Target: the DUF5082 domain-containing protein from Butyrivibrio, possibly a single domain of it.

Target sequence: MGHQIVTKELRERPEIREKIDNCQNLIDTLTECKEAADGYQSSADSAVESCNTVVYEECEYLSGIYHDDIYIPYRDGFFEDIGTLDEGCATMFGEIDEIIEFLEEMISELEKDLYEEVEVVHWIYDD

Starting minibinder: MESIKKYLKTAKKVVEIFKKDYEHQKELGVLSKETLERQKESAESLEKNYENFKEVANKNFGI

The two are predicted to dock like this:
């Protein structure tokens, strides 16, 4: 035959754990967003460097005509677009930092209510 | 909350800027094929992250 023992145990509140996990997912997404934008900016810097190292120095005649009338106007348009991209990223990074701070504060507040005390019934059998 | 709305507006614009710049870089023709592919992947990741953040934020904050 057996008898019942009741104990009090702490468990996570699933609705609070879910909210914390969602906040962390948002933080991770924003961190990945910054990494993707940084990666793009780094590649764009390489493109700028490539534009500045195109081999016109070794062919003065071709450099004169192609460089002034075709390449430079096209390159300058590209440099302007990179400037616009850099400004947009800087604004976005500032906004991301503010959101991450807000989410970290929200996680901290949620953690205060994460656990609850529950009664757990155990059956113990003599034998 | 207001910061999340600001981000959604800014990030949508940045995604569009990245897509435009990628097409410009393709036409410029001075980048290696590998570098262009990395830029394409970065722009796609940025858009995917924007859409994911928008979806989760809407679900959790009603935005």

All structures and binding outcomes here are computed predictions, and none is measured in an assay.

With the starting design as the reference, I4F keeps predicted affinity near baseline. In the binder's first helix, I4 rests against target I99, whereas F4 meets target C33, M92 and I96 in a different binding pose. One hydrophobic contact site is traded for another with no evident gain, and I4 stays.

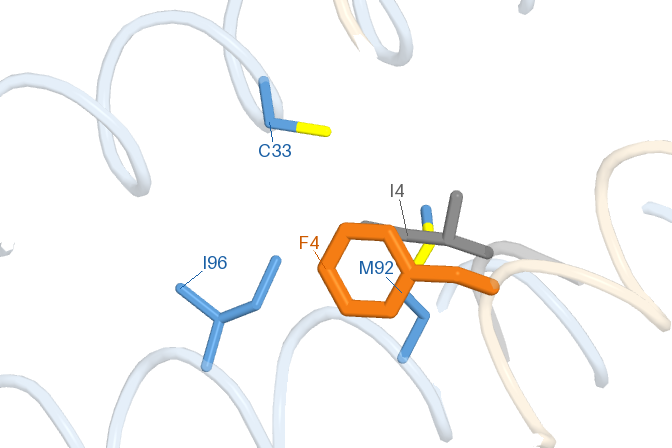
I4F beside target C33, M92 and I96, with the earlier binder laid onto the new pose, the old side chain in gray, the new one in orange and target residues in blue. Only one of the repeated predictions is pictured each time, with dashes for its possible hydrogen bonds; the discussion ignores those that don't recur across predictions.

With I17T+F18M+Q39N, predicted affinity rises. In helix 1, T17 keeps the contact with target L85 and adds T84, while M18 retains target A37, Y40 and L85 but gives up C89. In helix 2, N39 stays against target Y40 and turns a packing contact with S43 into a hydrogen bond. Credit cannot be divided from this variant alone, and all three substitutions enter the reference.

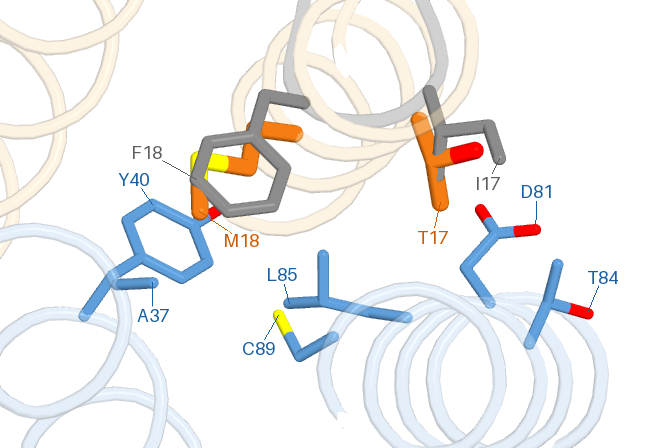
F18M and I17T among target A37, Y40, D81, T84, L85 and C89.

Owing to M18F, the modelled complex weakens greatly. The restored ring keeps methionine's contacts and regains target C89, while binder K6 loses target E95. This reversal isolates position 18 and suggests that a flexible side chain fits beside target A37, Y40 and L85 better than a rigid ring, even one that reaches further. M18 stays.

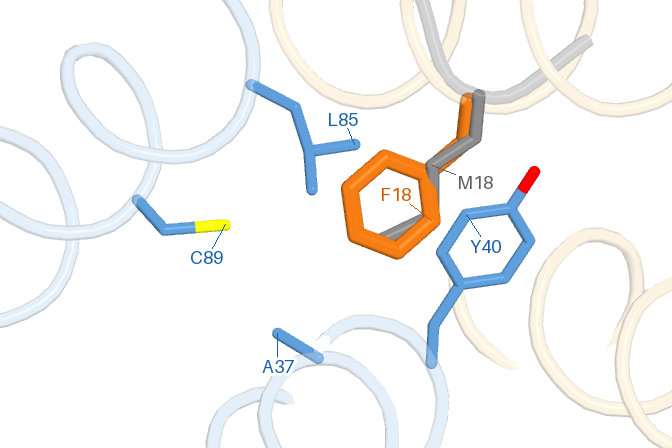
M18F beside target A37, Y40, L85 and C89.

The effect of V30I is a reduction in predicted target engagement. In the loop between the binder's helices, V30 touches target C51 and V54; I30 keeps C51 but exchanges V54 for Y71. The extra carbon may be awkward to accommodate here, and valine is retained.

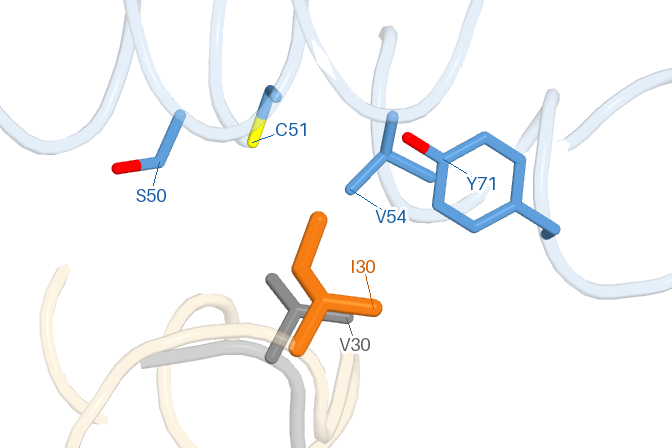
V30I near target S50, C51, V54 and Y71.

Against the reference, K20R+L28Y+V30I sharply lowers predicted affinity when combined with F53L. The variant cannot be placed reliably, so its contacts are unknown. In the reference, binder K20 forms a salt bridge with target D81, binder L28 lies among target Y71, Y74, R75 and F78, and binder F53 covers target L26, T29 and L30. V30I is unfavorable alone, but the others' shares are unresolved, and none is kept.

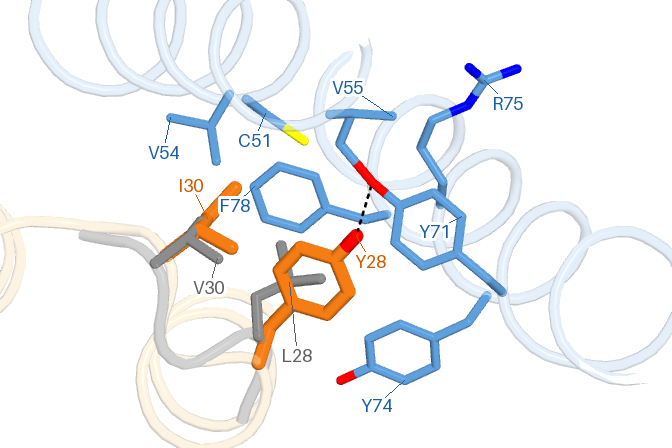
L28Y and V30I with target C51, V54, Y71, Y74 and F78.

With V14E+Y22F+E23N, predicted affinity falls steeply. Binder V14 lies against target G88 and M92; E14 also reaches L85 and C89 and hydrogen bonds to the backbone of G88 and C89. Binder position 22 only grazes target Y40 either way, and position 23 has no lasting contact. Burying a carboxylate in a largely nonpolar patch is a plausible cost, though it is not tested separately. The reference stands.

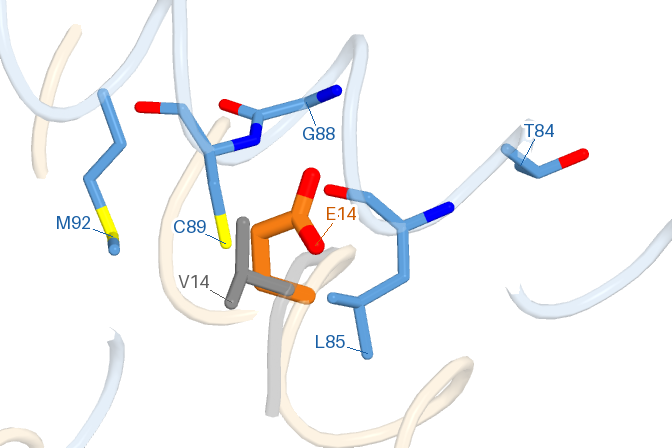
V14E beside target T84, L85, G88, C89 and M92.

Owing to M1S+H24Q+L46I+F61W, the modelled complex becomes much weaker. At the binder's ends, S1 loses methionine's contact with target F102, and W61 leaves target F102 and M106 for L26. Binder Q24 keeps target F78 and the hydrogen bond to D81 but loses G77, while binder I46 adds target A36 and A37 to C33. Uncovering F102 may matter, as may the lost hydrogen bond from binder D21 to target Y40. The set is dropped.

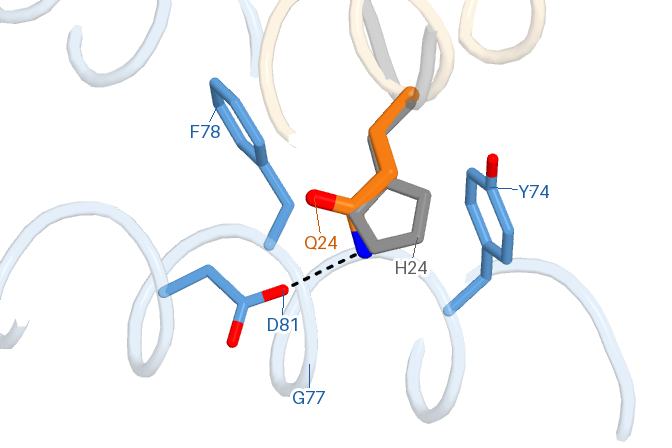
H24Q near target Y74, G77, F78 and D81.

For Y7F, predicted engagement improves over the reference. This helix 1 ring stays among target L30, M92, I96 and I99, losing C33, and binder L46 gains target M92. Tyrosine shows no hydrogen bond to the target here, so removing its hydroxyl probably spares the cost of burying a polar group. F7 is carried forward.

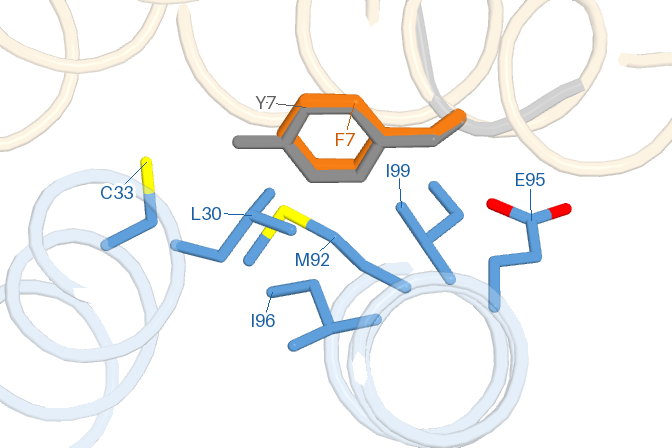
Y7F among target L30, C33, M92, I96 and I99.

Relative to the new reference, M18L lowers predicted affinity by a wide margin. Leucine keeps target Y40 and L85, including the backbone hydrogen bond to Y40, but no longer reaches A37. Hydrophobicity alone seems insufficient, and the shorter, branched chain probably fits less well. M18 remains.

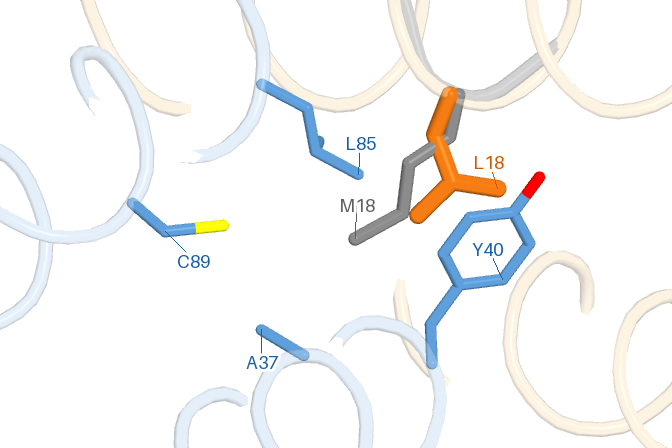
M18L beside target A37, Y40, L85 and C89.

With M18F, now in the F7 background, predicted affinity falls. The ring again adds target C89, but binder T17 loses target T84 and binder Q25 loses a hydrogen bond to target Y40. Both alternatives to M18 are consistent with a site that prefers a long, unbranched side chain, and methionine is kept.

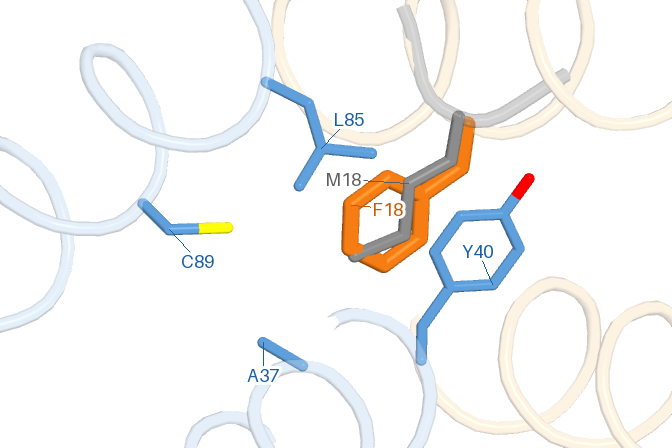
M18F in the F7 background, with target A37, Y40, L85 and C89.

Owing to H24V+N39Q+V56I+N60Q, the modelled complex strengthens. Binder V24 keeps target Y74 and F78 but gives up G77 and the hydrogen bond to D81. Binder Q39 returns to lying against target Y40 and S43. Further along helix 2, I56 adds target N25 to L26, and Q60 keeps the hydrogen bond to target N22 while reaching the backbone of K19. Binder D21 also no longer sits close to the like-charged target D81. Any of these could contribute, and all four substitutions join the reference.

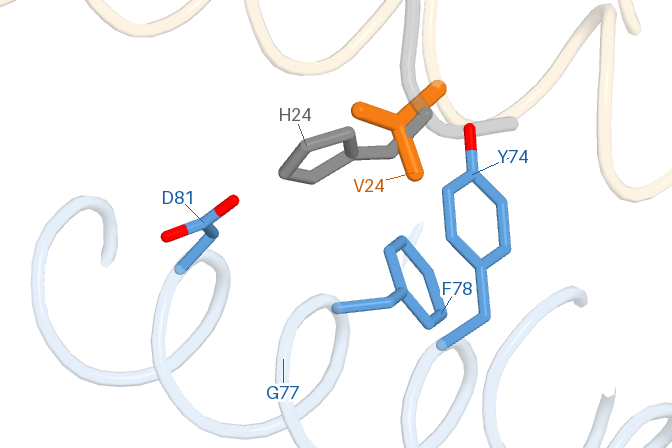
H24V beside target Y74, G77, F78 and D81.

The effect of K6Q+Q39L+L46R+F53D is a large drop in predicted engagement, with no dependable binding position. In the reference, binder K6 meets target E95 and binder Q39 meets target Y40 and S43. Binder L46 covers target C33 and M92, and binder F53 covers target L26, T29, L30 and I99. Placing charges at these last two mostly nonpolar sites is a likely, though unisolated, cause. None is retained.

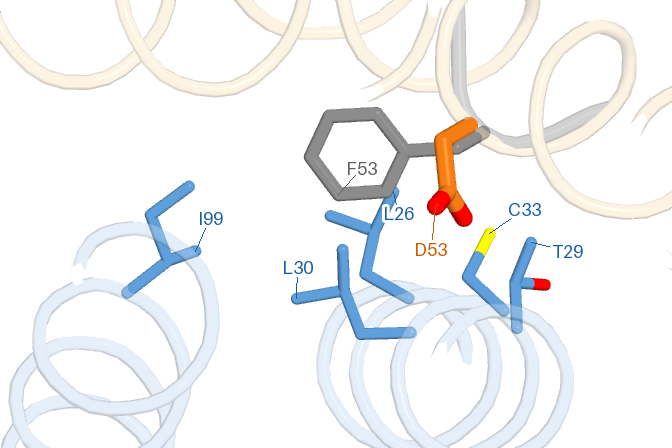
F53D near target L26, T29, L30, C33 and I99, with the variant laid onto the earlier design's pose.

With the reference as the baseline, Q60M greatly lowers predicted affinity. The hydrogen bonds to target N22 and the K19 backbone disappear, and M60 lies against target L26, T29 and L30 in a different pose. Methionine cannot replace the amide's hydrogen bonds, which may help hold this end of helix 2 in register. Q60 stays.

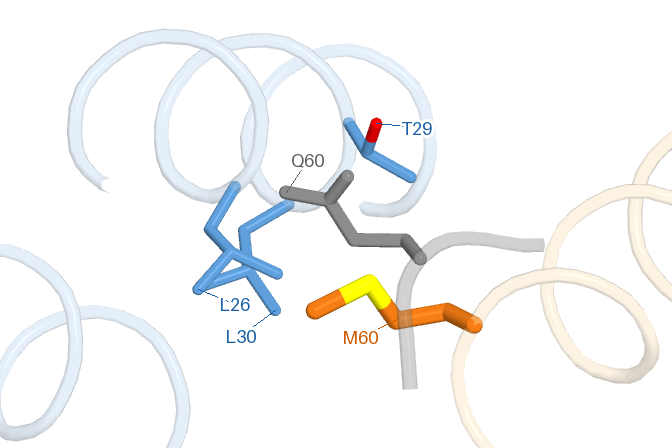
Q60M with target L26, T29 and L30, the earlier binder laid onto the new pose.

With T17W+D21W+L28W+N52Y, predicted affinity falls a long way and the pose changes. Binder W17 moves from target L85 to Y74, G77, F78 and D81, and binder W21 abandons target Y40 for Y71 and Y74. Binder W28 leaves target C51, Y74 and F78 for L62 and Y66, while binder Y52 meets target A36 instead of brushing T29. Together the large rings probably cannot fit the original interface, and the reference is unchanged.

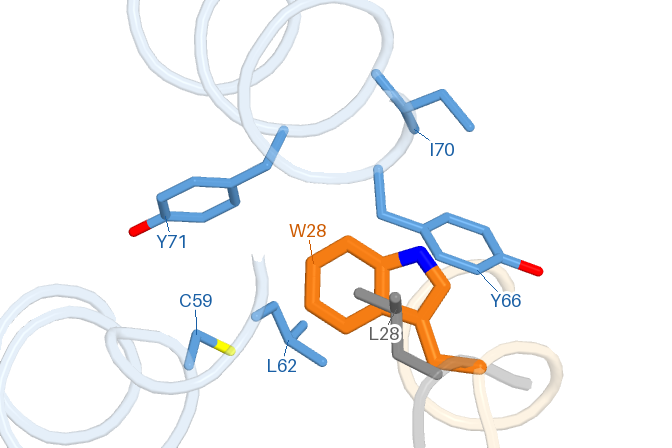
L28W near target C59, L62, Y66, I70 and Y71, with the earlier binder laid onto the new pose.

After Y22R, the modelled complex stays about as strong as before. Binder position 22 keeps its backbone hydrogen bond to target Y40, which may explain why the side chain matters little. Y22 is retained.

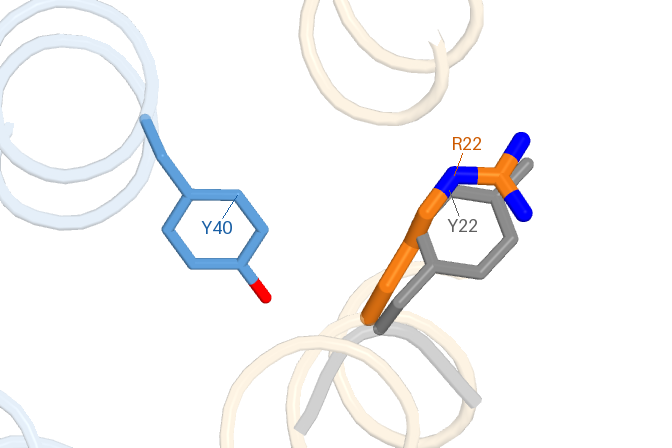
Y22R beside target Y40.

For T17L, predicted engagement is comparable to the reference. Binder L17 keeps target L85 and adds T84, but the extra contact brings no clear benefit, so T17 stays.

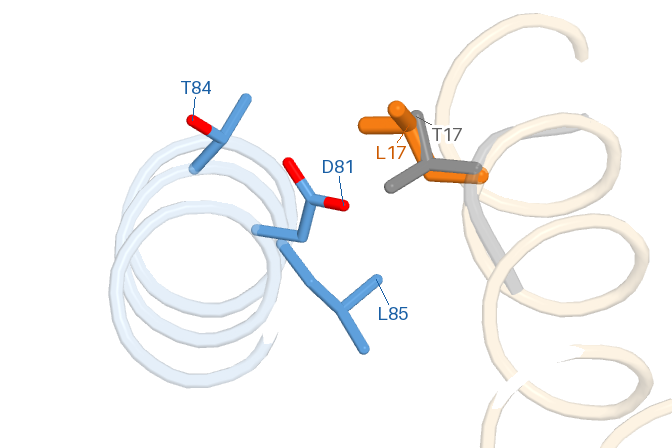
T17L near target D81, T84 and L85.

Against the reference, T10N leaves predicted affinity about level. Binder N10 keeps the hydrogen bond to target E95 and adds one to the G88 backbone, but loses threonine's packing against T91, M92 and E95. The changes may offset each other, and T10 stays.

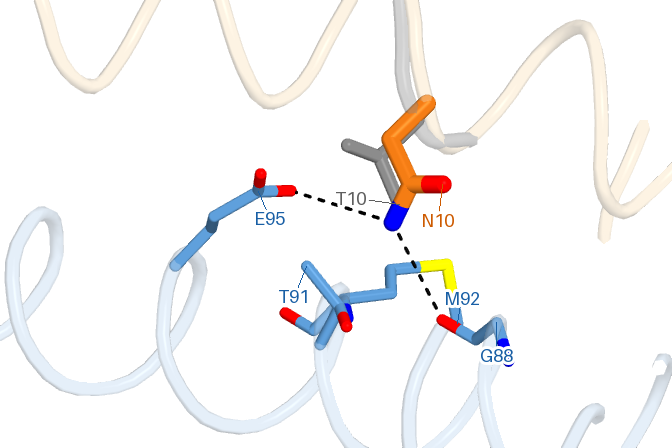
T10N beside target G88, T91, M92 and E95.

The best design carries Y7F+I17T+F18M+H24V+V56I+N60Q, with position 39 back at glutamine. Its predicted binding is far better than that of the start, and its interface is modelled with confidence.

Final sequence: MESIKKFLKTAKKVVETMKKDYEVQKELGVLSKETLERQKESAESLEKNYENFKEIANKQFGI

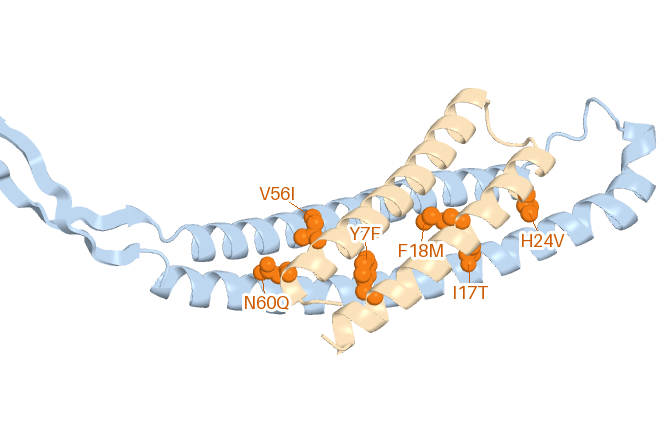
The final complex, with the target in pale blue, the binder in pale orange and side chains that differ from the start as orange spheres.

The predictions favor a binder that covers the target's helices with closely fitted nonpolar side chains and hydrogen bonds at the edges. The clearest preferences are phenylalanine at binder position 7, against target L30, M92, I96 and I99; methionine at 18, against target A37, Y40 and L85; valine at 30, by target C51; and an amide at 60, bonded to target N22. With support only from combined variants, they also favor keeping binder V14, L28, L46, F53 and F61 hydrophobic and near their present size. Binder positions 10, 17 and 22 tolerate the single substitutions tried. The predictions disfavor leucine or phenylalanine at 18, isoleucine at 30, methionine at 60, several bulky rings added together and, more tentatively, charges at 14, 46 or 53.